Student: The target is a helix-turn-helix domain protein from an unclassified Caudoviricetes virus, and the binder is a nanobody.

Target sequence: MKQMKPYGLVDRNIILNKNLSLEAKGIYGILMSLDGTDFELDEICECVSEGKEVVEKALNELVNHGFISFEK

Starting nanobody: QVQLVESGGGLVQAGGSLRLSCAASGFTFSDIAIHWYRQAPGKEREWVAAISWDGSIIHYADSVKGRFTISRDNAKNTVYLQMNSLKPEDTAVYYCNVIYFRSDGSAKNYWGQGTQVTVSA

How does it sit?

Tutor: Structures and binding changes alike are computed by a model, not measured. Numbering runs sequentially along each chain, with no antibody scheme. The binder's CDR3 forms backbone hydrogen bonds with target F39, L41, S69 and E71, and its F101 nestles among target L31, F39, I44, L59, I68 and F70. CDR1 and CDR2 line the target's H65 to K72 stretch, while framework W47 rests against target D11, N13 and I14.

Student: How does predicted affinity change in the first trial, G105S?

Tutor: Predicted affinity falls. Binder G105 shares a backbone hydrogen bond with target L41, but with serine the model cannot place the binder reliably. The loop may need a shape that glycine adopts more easily.

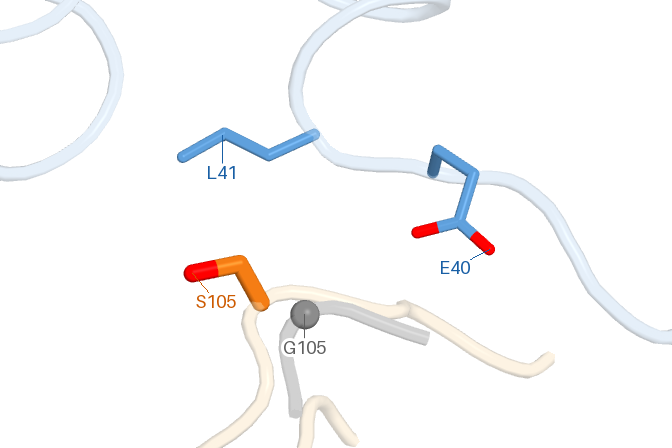
G105S near target E40 and L41, with the old side chain gray, the new one orange and target residues blue. Here and below, any dashes link polar atoms that lie close in one sampled model; the text follows the consensus of the predictions, so the two can differ.

Student: What does S103R do to binding?

Tutor: It leaves predicted binding about unchanged. Arginine keeps the backbone hydrogen bond to target E71, lies along E71 and K72, and bonds to the K72 backbone. However, serine's side-chain bond to E71 goes, as does binder R102's contact there, so gains and losses may cancel.

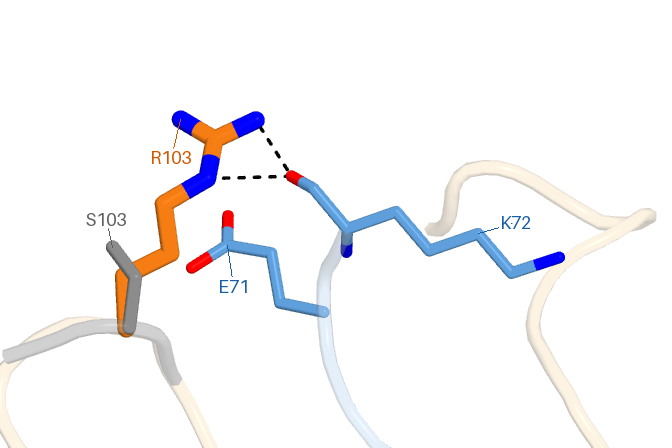
S103R beside target E71 and K72.

Student: Could K108R weaken the interaction?

Tutor: Unlikely; it should stay similar in the model. Both positive side chains lie against target D38 and form a salt bridge with it.

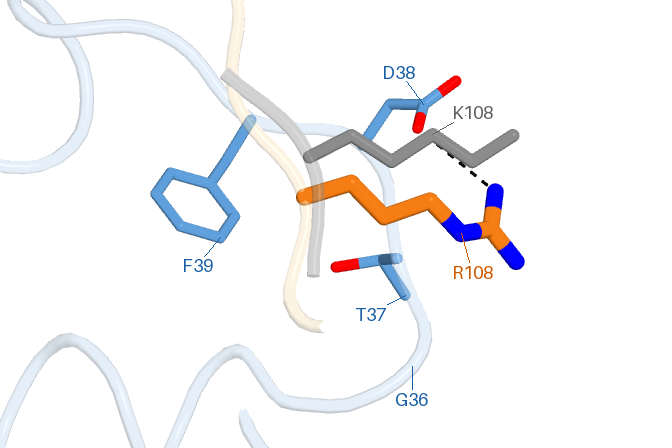
K108R with target G36, T37, D38 and F39.

Student: Would you expect D31S/K108G/N109Q to loosen the binder's hold?

Tutor: No, the predicted hold is much the same. The binder gives up D31's contacts with target K72 and K108's salt bridge to D38, while position 109 trades a hydrogen bond with target D35 for one to the L34 backbone. New bonds from binder T28 to target E71 may compensate.

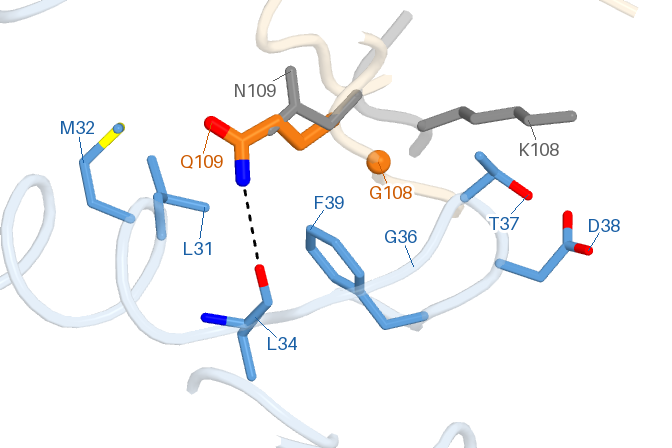
K108G and N109Q near target L34, D38 and F39.

Student: Can you help me understand how A107G affects recognition?

Tutor: Predicted recognition improves, and this becomes the baseline. The backbone hydrogen bond with target F39 stays, while alanine's side-chain contact with F39 disappears. Contacts alone don't explain the gain; perhaps glycine lets the loop settle more comfortably.

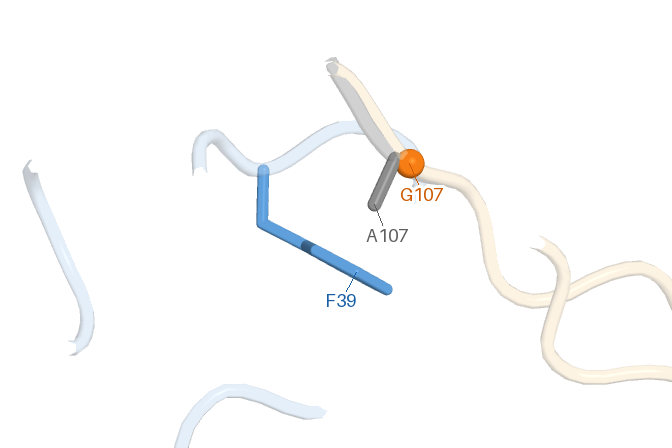
A107G beside target F39.

Student: Would I57T be preferred over that baseline?

Tutor: No; neither is predicted to bind better, so the baseline stays. Isoleucine leans on target H65, whereas the smaller threonine only grazes N64 and H65. That contact seems to contribute little.

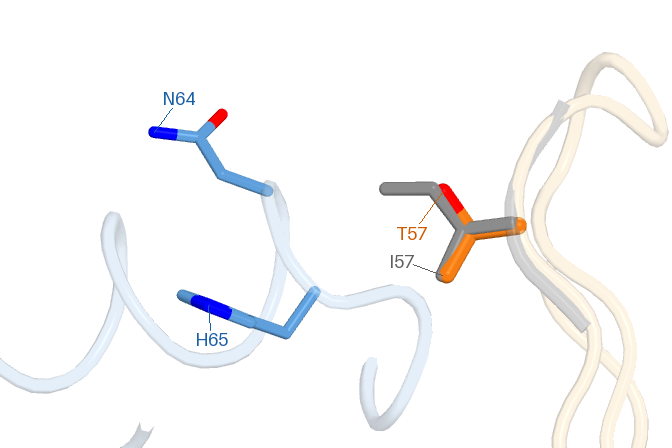
I57T near target N64 and H65.

Student: Describe the change in predicted affinity from S106P.

Tutor: Predicted affinity falls. Serine only brushes target F39 and E40, and proline gains contact with D38, but the binder's CDR1 loses contacts with target G66, S69 and K72. Proline's rigid ring may reshape CDR3 and shift how the whole binder sits.

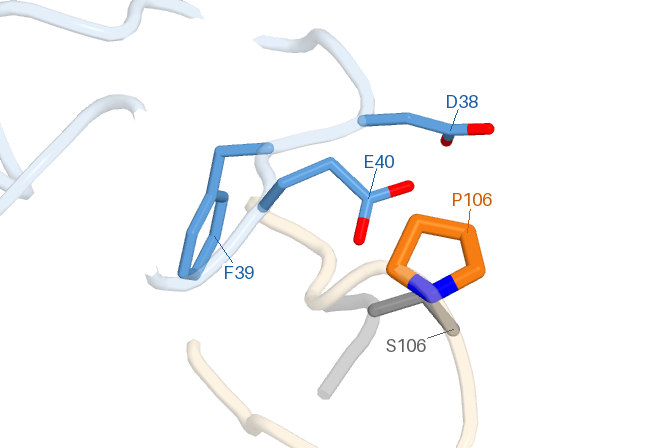
S106P with target D38, F39 and E40.

Student: Explain what I58T/G107A/K108R does to binding.

Tutor: It impairs predicted binding. Binder position 58 makes no lasting contact either way. Alanine again touches target F39, and arginine forms a salt bridge with D38, which lysine only skims in this baseline. Undoing the favorable glycine is a plausible cause, though this trial cannot separate the substitutions.

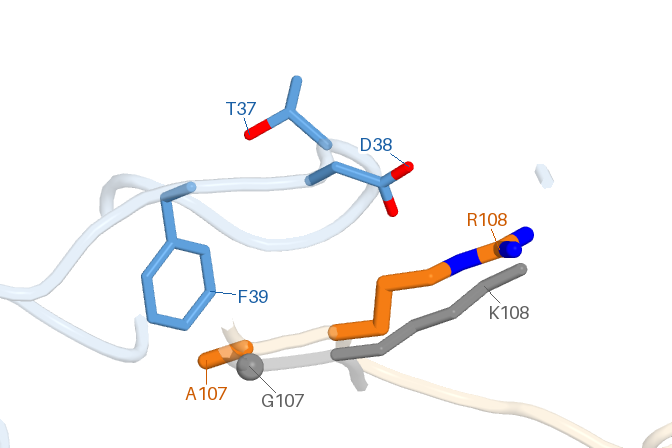
G107A and K108R near target T37, D38 and F39.

Student: Could F101L/R102K/G107D weaken the interaction?

Tutor: Yes, the model predicts a large weakening and finds no dependable binding arrangement. Leucine may underfill the hydrophobic pocket that binder F101 occupies, and aspartate replaces G107 close to acidic target D38 and E40. Binder R102 had only a glancing contact with target E71. No one substitution can be singled out.

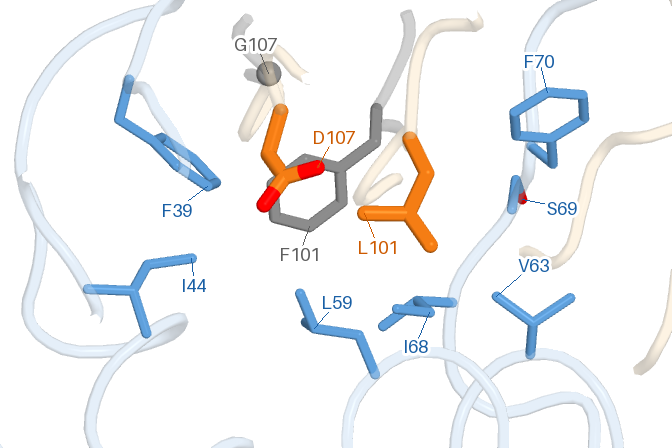
F101L and G107D with target F39, I44, L59, V63 and I68 to F70.

Student: Would you expect I51F to loosen the hold?

Tutor: Yes, the predicted hold loosens. Isoleucine scarcely reaches target G66, and phenylalanine makes no stable target contact. Elsewhere, hydrogen bonds from binder D31 to target K72 and binder D62 to target N13 vanish. The bulkier ring may disturb the nanobody's own packing.

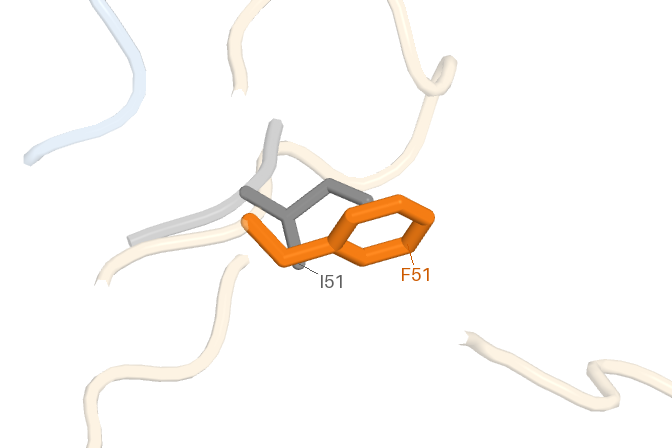
I51F, with no target residue close enough to be drawn.

Student: I wonder how I57H/F101K/G107A affects recognition.

Tutor: Predicted recognition suffers greatly, and the binder has no reliable placement. The substitutions replace the isoleucine against target H65, remove the favorable glycine and put lysine where the pocket held phenylalanine. Burying a charge among hydrophobic residues is costly, so I suspect F101K most, although it isn't isolated.

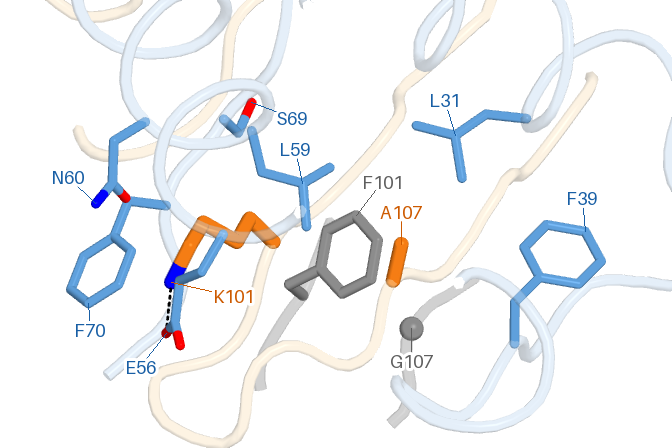
F101K and G107A with target residues including L31, F39, L59 and F70.

Student: Would S106Q be preferred over the baseline?

Tutor: No; they are predicted to bind about equally. Glutamine, like serine, makes only a passing contact with target F39. Unlike proline, it leaves the backbone flexible, which may be why it is tolerated.

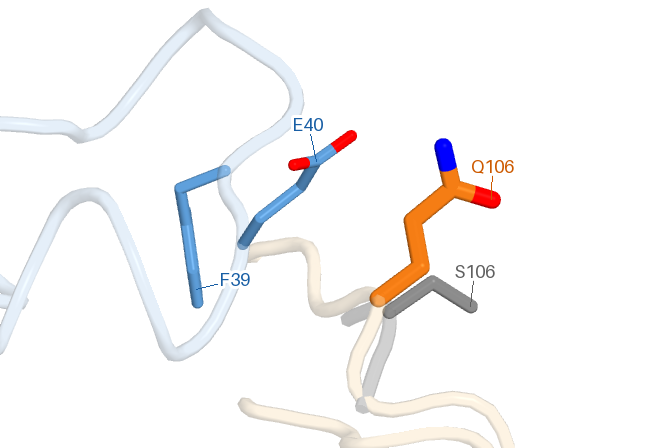
S106Q near target F39 and E40.

Student: What happens to predicted affinity with D31E/S52R/S103R?

Tutor: Predicted affinity rises, and all of these substitutions join the baseline. Glutamate keeps the hydrogen bond to the target's K72 backbone and also reaches E71. Where binder S52 hardly met target G66, arginine lies against it and bonds to the N64 backbone. Binder R103 again extends along target E71 and K72. S103R alone made little difference earlier, which points toward its companions or the combination.

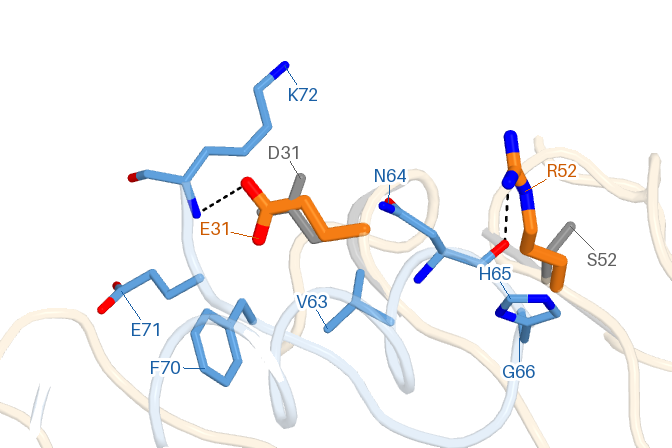
D31E and S52R with target V63 to G66 and F70 to K72.

Student: What does R103Q then do to binding?

Tutor: It leaves predicted binding essentially unchanged, so arginine stays. Glutamine keeps the hydrogen bonds to target E71 and K72, though it no longer lies against K72. Serine, arginine and glutamine all bond to E71 through their backbone, which may explain this position's tolerance.

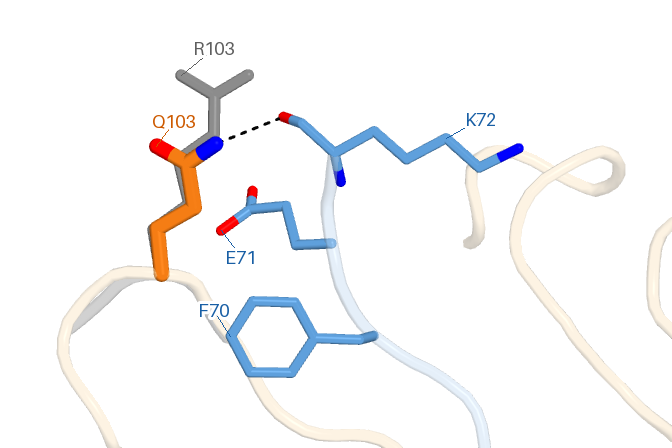
R103Q beside target F70, E71 and K72.

Student: Could N109F weaken the interaction?

Tutor: Unlikely; the model says it should strengthen it, and this becomes the baseline. Asparagine offers a hydrogen bond to target D35, whereas phenylalanine spreads across target L31, M32, L34, D35 and F39. Covering that largely hydrophobic patch probably outweighs the lost bond and extends the surface buried by binder F101.

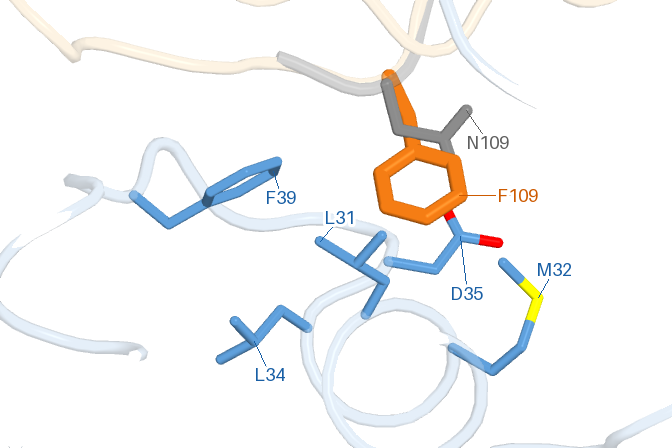
N109F with target L31, M32, L34, D35 and F39.

Student: Would you expect I57T/S106D/K108V to loosen the hold?

Tutor: Yes, the predicted hold loosens sharply. Aspartate brings a negative charge close to target E40. Valine still touches target D38 but loses the salt bridge that lysine makes in this baseline. Threonine withdraws from target H65, and binder F109 loses target M32. I57T was tolerated alone, as was a variant lacking K108, so repulsion from E40 is a likely contributor, perhaps compounded by losing the positive charge.

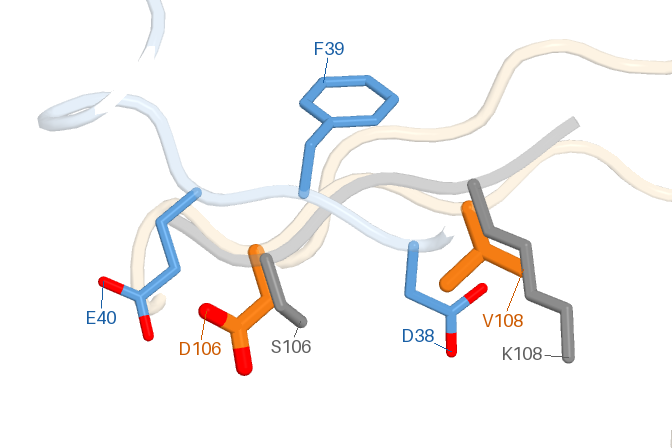
S106D and K108V near target D38, F39 and E40.

Student: Help me understand how W53D affects recognition.

Tutor: Predicted recognition looks essentially the same, so the baseline stays. Tryptophan only brushes target V63, while aspartate forms a salt bridge with target K72. Meanwhile binder R103 stops lying against K72, and binder K108 against target D38, possibly offsetting the new pairing.

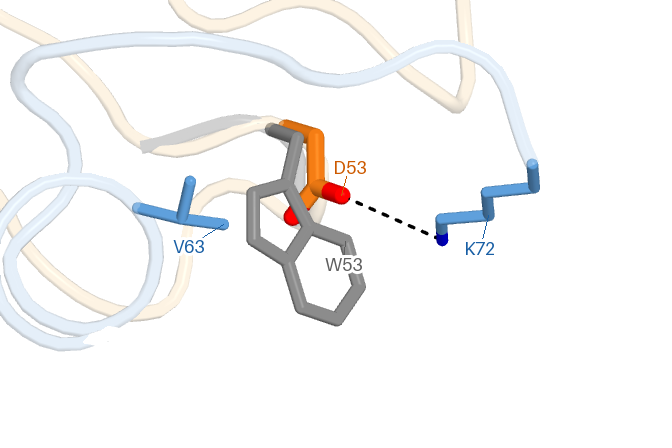
W53D with target V63 and K72.

Student: Which design comes out best overall?

Tutor: The one carrying D31E/S52R/S103R/A107G/N109F. It is predicted to bind far better than the start, with a confidently modelled interface.

Final sequence: QVQLVESGGGLVQAGGSLRLSCAASGFTFSEIAIHWYRQAPGKEREWVAAIRWDGSIIHYADSVKGRFTISRDNAKNTVYLQMNSLKPEDTAVYYCNVIYFRRDGSGKFYWGQGTQVTVSA

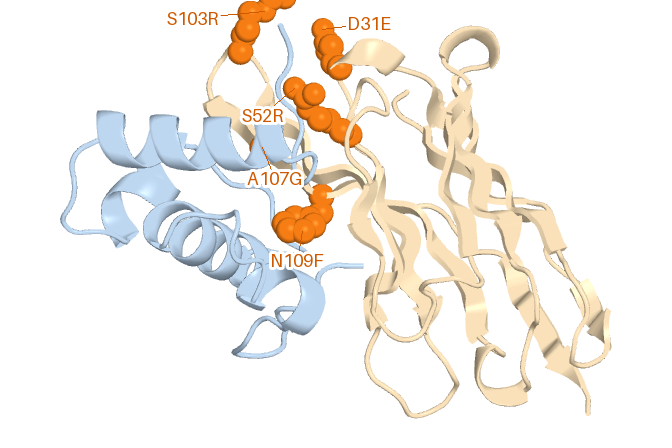
The final complex, with the target pale blue, the binder pale orange and side chains that differ from the start as orange spheres.

Student: So what does this target want from a binder?

Tutor: The predictions favor aromatic side chains on its hydrophobic surface: binder F101 in the pocket lined by target L31, F39, I44, L59, I68 and F70, and binder F109 on the patch around target M32 and L34. They favor glycine at binder 105 and 107, where the backbone pairs with target L41 and F39, while binder I99 and F101 pair with target S69 and E71.

At the edges, the long polar side chains of binder E31, R52 and R103 are favored as a set, reaching the target's N64 and K72 backbone. Lysine or arginine at binder 108 suits target D38, though that salt bridge appears dispensable. Binder positions 53, 57 and 103 tolerate the substitutions tried there singly.

The predictions argue against proline at binder 106 and a bulky ring at 51. With less certainty, since these changes came in combinations, they also discourage replacing F101 or putting acidic residues at binder 106 or 107, near the target's D38 and E40.